Designing a minibinder against the adenovirus protease, one substitution at a time

Target, adenovirus protease: MSGTSESELKNLISSLHLNNGFLGIFDCRFPGFLQKSKIQTAIINTGPREQGGIHWITLALEPISYKLFIFDPLGWKDTQLIKFYNFSLNSLIKRSALNNSDRCITVERNTQSVQCTCAGSCGLFCIFFLYCFHFYKQNVFKSWLFQKLNGSTPSLIPCEPHLLHENQTFLYDFLNAKSVYFRKNYRTFIENTKTGLIKTH
Starting binder, 84 residues: MTELERLDREIDEIHRELEELIDEATMDAYPIGGGAGEDGPKRRYPVEVESEFIPIIQELKRRLYEVFKKLAEAEERAEREARQ

Here is the predicted structure of the unmutated complex.
Amino acid sequence: MSGTSESELKNLISSLHLNNGFLGIFDCRFPGFLQKSKIQTAIINTGPREQGGIHWITLALEPISYKLFIFDPLGWKDTQLIKFYNFSLNSLIKRSALNNSDRCITVERNTQSVQCTCAGSCGLFCIFFLYCFHFYKQNVFKSWLFQKLNGSTPSLIPCEPHLLHENQTFLYDFLNAKSVYFRKNYRTFIENTKTGLIKTH
Amino acid sequence: MTELERLDREIDEIHRELEELIDEATMDAYPIGGGAGEDGPKRRYPVEVESEFIPIIQELKRRLYEVFKKLAEAEERAEREARQ
Repeated sequence: MSGTSESELKNLISSLHLNNGFLGIFDCRFPGFLQKSKIQTAIINTGPREQGGIHWITLALEPISYKLFIFDPLGWKDTQLIKFYNFSLNSLIKRSALNNSDRCITVERNTQSVQCTCAGSCGLFCIFFLYCFHFYKQNVFKSWLFQKLNGSTPSLIPCEPHLLHENQTFLYDFLNAKSVYFRKNYRTFIENTKTGLIKTH
Repeated sequence: MTELERLDREIDEIHRELEELIDEATMDAYPIGGGAGEDGPKRRYPVEVESEFIPIIQELKRRLYEVFKKLAEAEERAEREARQ
């Protein structure tokens, strides 16, 4: 079903000034990073392009700490990514670690969901994550802005849907305040990403 | 076969070759993903591969980036034509 298109994501990146180091939007065949010496970010679909917008996740490489941050708004574990999407996070990490630098990387990833499985909002949460990554120098997951999101145990049927719905409201308010592009297209974004849009069970 | 289909097949071929090479390059090395399965929030990924693999891996990545760029451009052209 709908969510946020590649075109809409690109426009949000531009509107929020997130272009520094942004490699683009890819599908599950993302090549991995070419270097570790500068900021590099990407938004990745967990499936191939021909299947259309299945699920968006974000990668962000921080070159001072050599940390690769991986954000999945649904918070799935490796085995769940394989089960639900046929997506191997380990293969992606390997591709990103094997590049023209001999420095090791440290991977950090969220273990809690911030998004209801019934919503089409994964792309918007990826944009929010990138905003937090770019505008706070500390660990993005520990930043005060990212910490405003409630965490919930990842589940196909959320045990605490109200916490995830609060996150969605906060996300919309944030994007409406920060992005002229989001404001101009507010109705379209809401209609395509709202809770209850996707039947996942 | 359409341009979009041809580019998608090329992405598949290069991606498969890249994955096979990385698997070969890491057979005798420490696991990049570590040992714990599902996961702590942090893992250190040491890379011990023979240096001859690195330039080949990087060239495959460069080629894959190029084809993804061509695919995105082709999709934009198709989208513009559909709106006319």

The target is the protease that adenoviruses use to cut their own precursor proteins during maturation. The binder meets it with two helices and a strand. Helix 1 runs past the target's Arg29 and Arg95, with acidic residues such as Asp8, Asp12 and Glu19 near those positive charges. Strand 2 pairs, backbone to backbone, with the target strand around Ile105 and Val107. Helix 2 covers a greasy loop, where the binder's Tyr65 sits among the target's Leu23, Phe26, Phe30, Pro31 and Leu34.

Every structure and every binding outcome here is computed by a prediction model, and none was measured in a laboratory. Each candidate is compared with the incumbent, the best design so far, and replaces it only if it is predicted to bind better.

Problem: Would the variant with arginine 43 to threonine, lysine 61 to arginine and tyrosine 65 to histidine be preferred over the incumbent?

Solution: No; neither is predicted to bind better, so the incumbent stays. Thr43 keeps the backbone bond to the target's Val107. Arg61 still reaches the backbone of the target's Arg95 and Leu98. His65 loses Phe30 but keeps its other target neighbors and the bond to Gly32's backbone, perhaps because histidine is also both aromatic and polar.

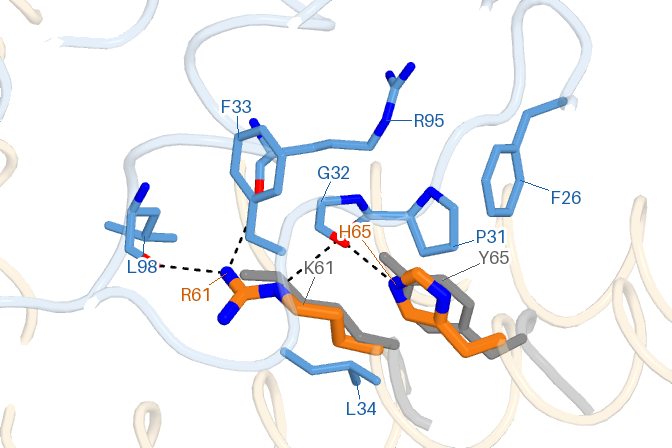
Close-up of lysine 61 to arginine and tyrosine 65 to histidine, with old side chains in gray, new ones in orange and target residues, including Phe26, Pro31 and Leu34, in blue. Here and below, any dashes link polar atoms that lie close in one sampled model; some don't hold up in repeat predictions, and the text doesn't count them.

Problem: Is the variant with isoleucine 22 to leucine, arginine 44 to tyrosine and arginine 62 to glutamine going to bind the target worse?

Solution: No, the prediction is about equal, and the incumbent is kept. Tyr44 gives up the target's Cys104 for Ile93 and Val107, and its backbone bonds with Ile105. Meanwhile the binder's Lys42 loses its salt bridge with the target's Glu108. Residue 62 only grazes Leu34 either way. The gains and losses may simply cancel.

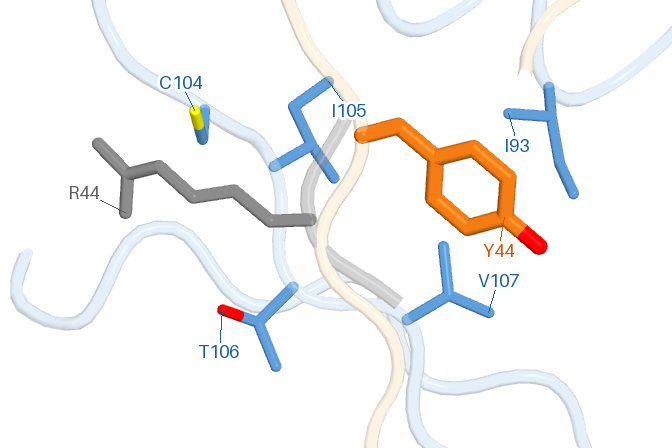
Close-up of arginine 44 to tyrosine beside the target's Ile93, Cys104, Ile105, Thr106 and Val107.

Problem: Is isoleucine 22 to leucine, on its own, an upgrade?

Solution: No, it is predicted to be more of a sidegrade, and the incumbent holds. Leu22 still rests against the target's Arg95 and Leu98, though it loses contact with Lys94. Leucine is as large and as greasy as isoleucine, which probably explains the small effect.

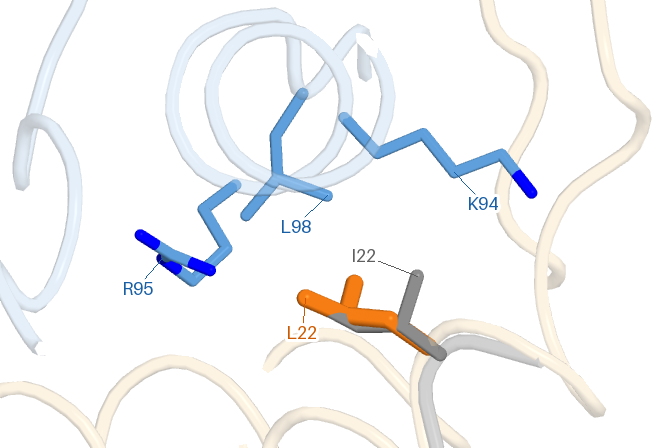
Close-up of isoleucine 22 to leucine beside the target's Lys94, Arg95 and Leu98.

Problem: What does the trio of isoleucine 11 to histidine, lysine 61 to arginine and tyrosine 65 to glutamate do to affinity for the target?

Solution: It is predicted to lower it by a wide margin, so the incumbent remains. The model gives no trustworthy placement for this candidate, so there are no new contacts to read. In the incumbent, Ile11 lies against the target's Arg29 and Tyr65 fills the greasy loop. A charged glutamate in that loop is a plausible culprit, but the trio does not isolate it.

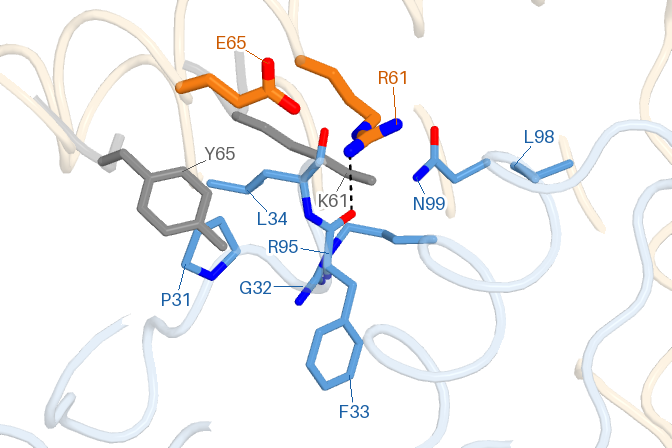
Close-up of lysine 61 to arginine and tyrosine 65 to glutamate near the target's Pro31, Gly32, Leu34 and Arg95.

Problem: Could aspartate 12 to glutamate cost the binder some of its grip on the target?

Solution: No, the predicted grip stays as before, and the incumbent is unchanged. Glu12 makes the same salt bridge to the target's Arg29 that Asp12 made. The two side chains carry the same negative charge, which is likely what matters here.

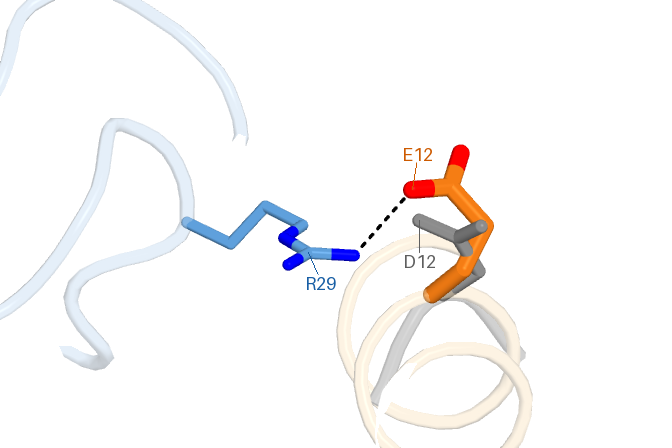
Close-up of aspartate 12 to glutamate beside the target's Arg29.

Problem: If aspartate 12 to asparagine, lysine 61 to arginine and glutamate 76 to leucine were adopted together, would they be worth keeping?

Solution: No, binding is predicted to decline, and the incumbent stays. Asn12 keeps only a hydrogen bond to the target's Arg29, and Leu76 has no lasting contact where Glu76 had a salt bridge with Lys10. Arg61 loses its contact with Pro31 and Leu34 and sits near the target's Lys36, another positive charge. Less favorable charge pairing may explain the drop, though no single substitution can be blamed.

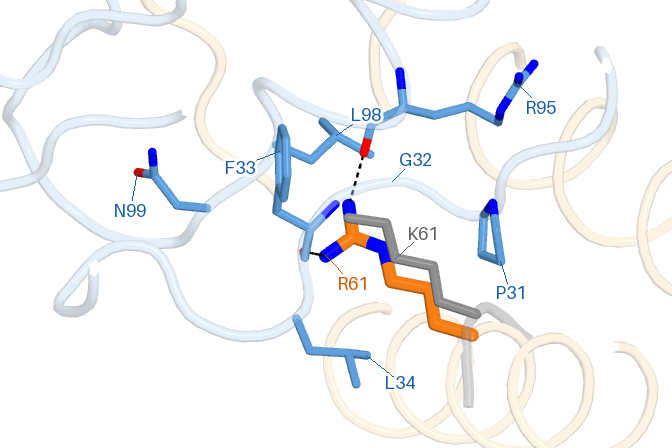
Close-up of lysine 61 to arginine near the target's Pro31, Phe33, Leu34, Arg95 and Leu98.

Problem: Would the variant with glutamate 19 to tyrosine, arginine 44 to tyrosine and tyrosine 65 to aspartate be preferred over the incumbent?

Solution: No, the incumbent is predicted to bind far better. The whole binder shifts on the target. Asp65 merely grazes Gln35 and has left the greasy loop. Tyr19 touches the target's Arg29 and Arg95 but has no salt bridge, while Tyr44 gains Ile93, Ile105 and Val107. A small charged side chain is a poor stand-in for tyrosine among greasy residues, which may be part of the reason.

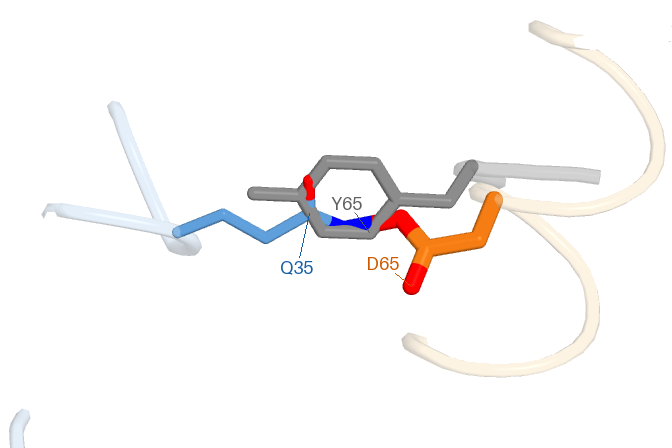
Close-up of tyrosine 65 to aspartate near the target's Gln35, with the old binder laid onto the new pose.

Problem: Is the isoleucine 22 to tyrosine variant going to bind the target worse?

Solution: Yes, worse, by the model's estimate, and the incumbent is retained. Tyr22 still touches the target's Lys94 and Arg95 and adds a side-chain bond to Arg95's backbone, but it loses Leu98. The binder's Lys61 also loses its bond to Leu98's backbone. Tyrosine is probably too bulky and polar to replace isoleucine here.

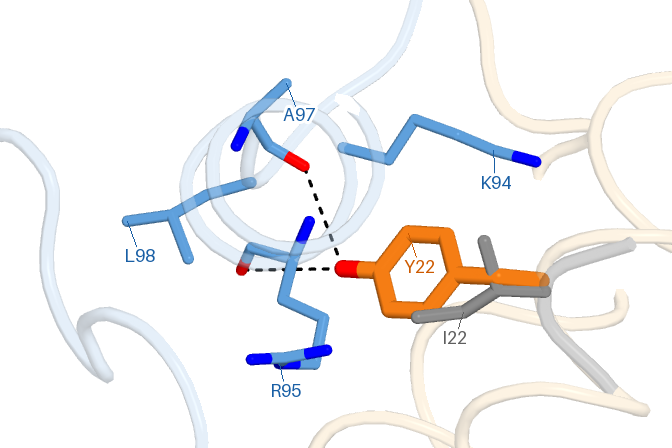
Close-up of isoleucine 22 to tyrosine beside the target's Lys94, Arg95, Ala97 and Leu98.

Problem: Is histidine 15 to phenylalanine an upgrade?

Solution: Yes, it is a predicted upgrade, and this design becomes the new incumbent. His15 touched the target's Arg29 and hydrogen-bonded to Arg95; Phe15 rests against both. The binder's Gln58 also gains contact with Leu34, while Lys42 loses its contacts with Glu108. Aromatic rings often sit well against arginine, which may outweigh the lost hydrogen bond.

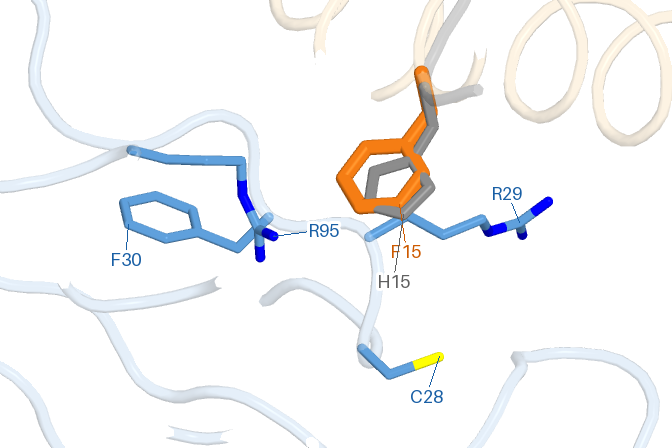
Close-up of histidine 15 to phenylalanine beside the target's Cys28, Arg29, Phe30 and Arg95.

Problem: Starting from the new incumbent, what does the set of arginine 43 to tyrosine, tyrosine 45 to phenylalanine and glutamate 48 to arginine do to affinity for the target?

Solution: It is predicted to leave it about unchanged, so the set is not carried forward. Tyr43 keeps its backbone bond with the target's Val107 and adds contact with Ile93 and Val107. Phe45 touches Lys94 and Ala97 but loses the backbone bond with Ile105, which may offset the gain. Residue 48 has no lasting target contact before or after.

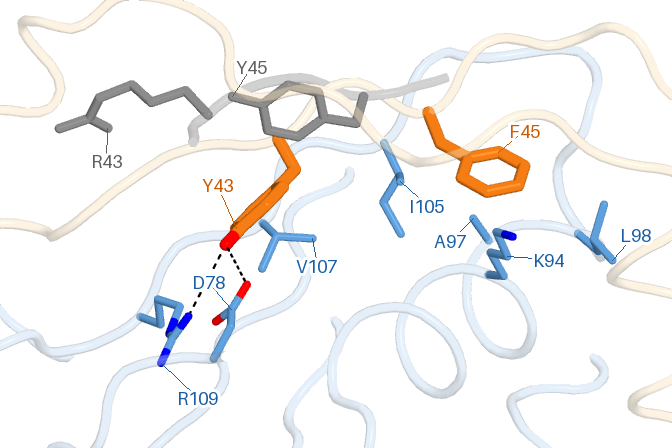
Close-up of arginine 43 to tyrosine and tyrosine 45 to phenylalanine near the target's Lys94, Ala97, Ile105 and Val107.

Problem: Could arginine 43 to tyrosine, tyrosine 45 to phenylalanine and proline 46 to leucine cost the binder some of its grip?

Solution: No, the grip is predicted to tighten, and this candidate becomes the incumbent. Tyr43 lies against the target's Val107 and keeps the backbone bond there. Phe45 touches Ile93 and Lys94 and, this time, keeps its bond with Ile105. Leu46 itself only brushes Asp102, Arg103 and Cys104, but the binder's Pro41 gains a backbone bond with Arg109. The fuller strand pairing may be what helps; the credit belongs to the set.

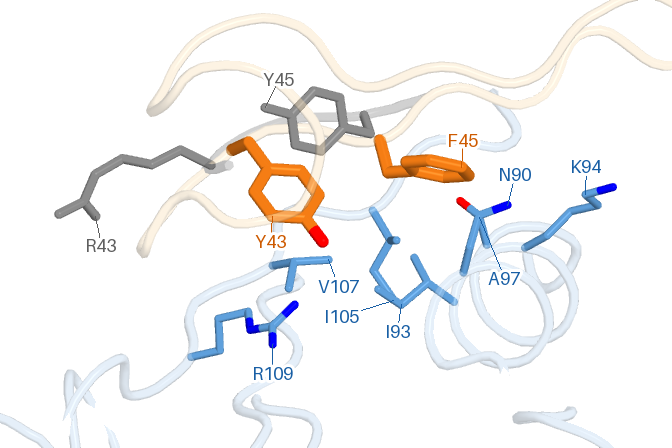
Close-up of tyrosine 45 to phenylalanine and arginine 43 to tyrosine near the target's Ile93, Lys94, Ile105 and Val107.

Problem: If arginine 44 to tyrosine, isoleucine 54 to glutamate and tyrosine 65 to glutamine were adopted, would they be worth keeping?

Solution: No, binding is predicted to decline sharply, and the incumbent stands. Tyr44 touches the same target residues as Arg44, Cys104 and Thr106. Glu54 trades contact with Leu98 and Arg103 for a salt bridge to Arg103. Gln65 keeps Pro31, Leu34 and the bond to Gly32's backbone but loses Leu23, Phe26 and Phe30. The missing aromatic ring may matter, yet the surviving contacts do not fully explain so large a fall.

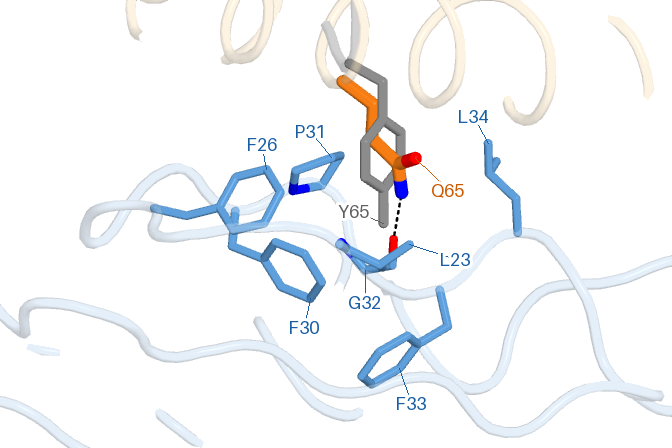
Close-up of tyrosine 65 to glutamine near the target's Leu23, Phe26, Phe30, Pro31 and Leu34.

Problem: Would the variant with isoleucine 11 to tryptophan, aspartate 23 to tyrosine and phenylalanine 45 to valine be preferred over the incumbent?

Solution: No, the incumbent is predicted to bind better. Trp11 still touches the target's Arg29 and adds a bond to its backbone, while Tyr23 finds no lasting contact. Val45 keeps Ile93 and the backbone bond with Ile105 but no longer reaches Lys94, as might be expected of a smaller side chain. Elsewhere, the binder's Asp8 loses its backbone bond to Arg29. The contacts do not single out one cause.

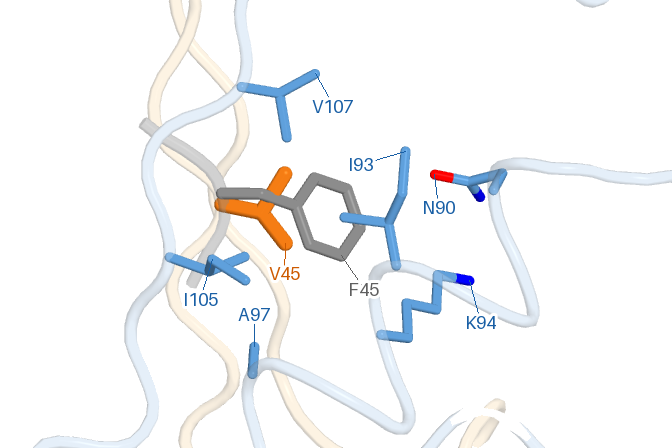
Close-up of phenylalanine 45 to valine near the target's Ile93, Lys94, Ala97 and Ile105.

Problem: Is the aspartate 8 to asparagine variant going to bind the target worse?

Solution: No, about equally, according to the prediction, so the incumbent stays. Asn8 keeps the backbone bond to the target's Arg29 and replaces the salt bridge with a hydrogen bond. It also removes a negative charge that sat close to the target's Asp27, so the two effects may balance.

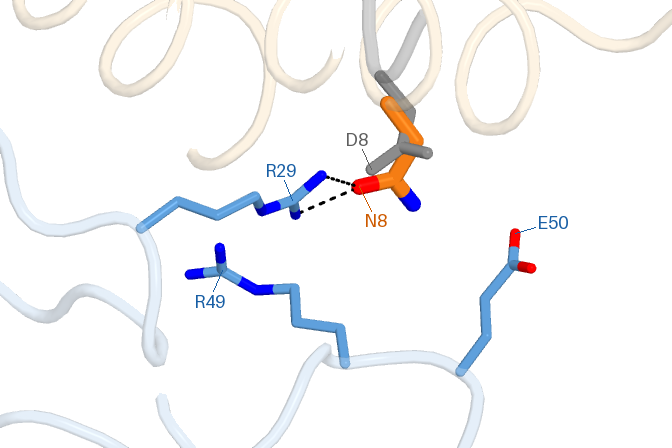
Close-up of aspartate 8 to asparagine near the target's Arg29, Arg49 and Glu50.

Problem: Is the combination of glutamine 58 to glutamate, leucine 64 to isoleucine and glutamate 79 to proline an upgrade?

Solution: No, it is predicted to be a severe downgrade, and the incumbent is kept. The model cannot place this candidate reliably, so its contacts explain nothing. In the incumbent, Gln58 bonds to the backbone of the target's Leu34, Leu64 rests against Pro31, and Glu79 scarcely meets Ser7. Proline tends to disrupt helices, so residue 79 is one suspect among three.

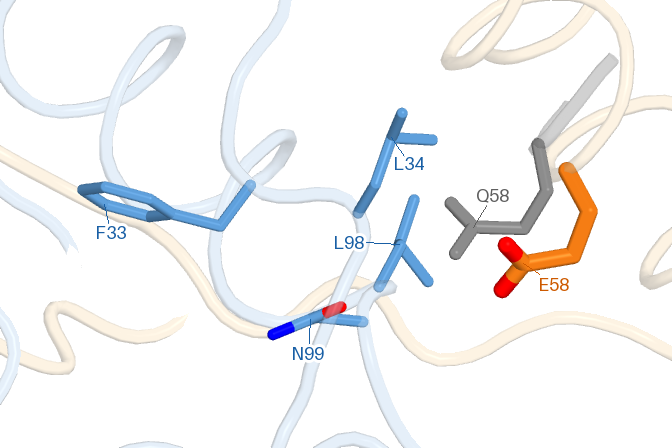
Close-up of glutamine 58 to glutamate near the target's Phe33, Leu34, Leu98 and Asn99, with the variant laid onto the earlier design's pose.

Problem: What does the trio of arginine 44 to lysine, valine 47 to glutamate and glutamine 58 to leucine do to affinity for the target?

Solution: It is predicted to lower it greatly, and the incumbent survives. Again there is no reliable placement to examine. Val47 normally touches the target's Lys94 and Leu98 and pairs by backbone with Arg103, while Gln58 bonds to Leu34's backbone. Putting a charge beside Leu98 may hurt, but the three changes cannot be separated.

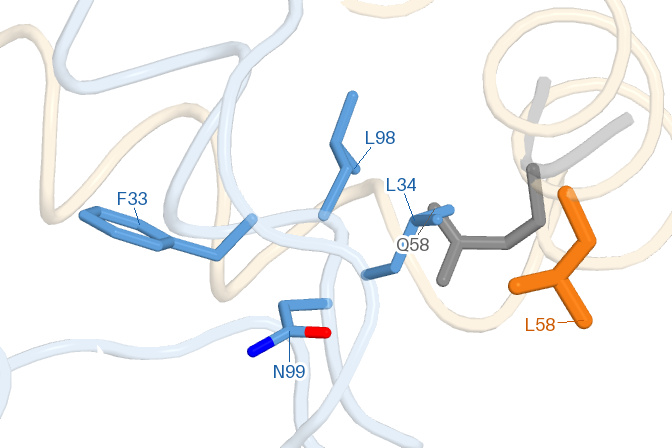
Close-up of glutamine 58 to leucine near the target's Phe33, Leu34, Leu98 and Asn99, with the variant laid onto the earlier design's pose.

The best design overall is therefore the one carrying phenylalanine 15, tyrosine 43, phenylalanine 45 and leucine 46, and it is predicted to bind better than the starting binder.

Final binder: MTELERLDREIDEIFRELEELIDEATMDAYPIGGGAGEDGPKYRFLVEVESEFIPIIQELKRRLYEVFKKLAEAEERAEREARQ

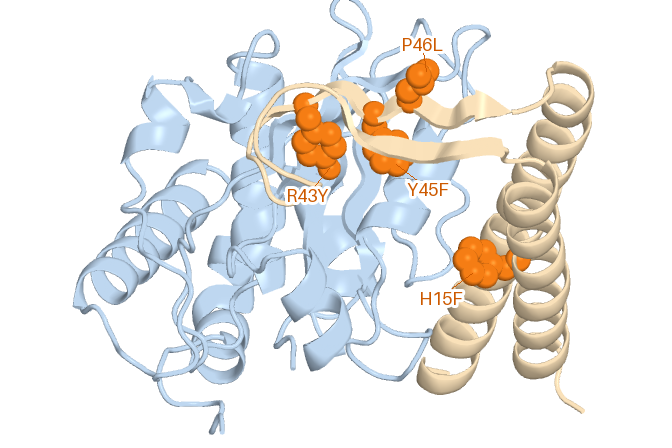
The whole final complex, with the target in pale blue, the binder in pale orange and the side chains that differ from the start shown as orange spheres.

What does this target want from a binder? The predictions favor an aromatic side chain at position 15, against the target's Arg29 and Arg95; that substitution was tested alone. They favor a greasy, unbranched-ring-free side chain at 22, where isoleucine and leucine come out level and tyrosine worse. At 12, aspartate and glutamate serve equally well opposite Arg29, and position 8 tolerates asparagine.

Other lessons are less certain, because the substitutions came in groups. Position 65 appears to need an aromatic ring that can also hydrogen-bond: histidine was tolerated, while every group containing glutamate, aspartate or glutamine there fell far behind. On the strand, tyrosine 43 and phenylalanine 45 belong to the best design, but only alongside leucine 46 did they bring a predicted gain. Keeping the backbone pairing with Ile105 and Val107 looks worthwhile. Gln58 and Val47 are best left alone until each is tested singly, and arginine in place of Lys61 has shown no benefit. Above all, the predictions advise against placing acidic side chains in the greasy loop around Phe26, Phe30 and Pro31, and in favor of keeping them near Arg29 and Arg95.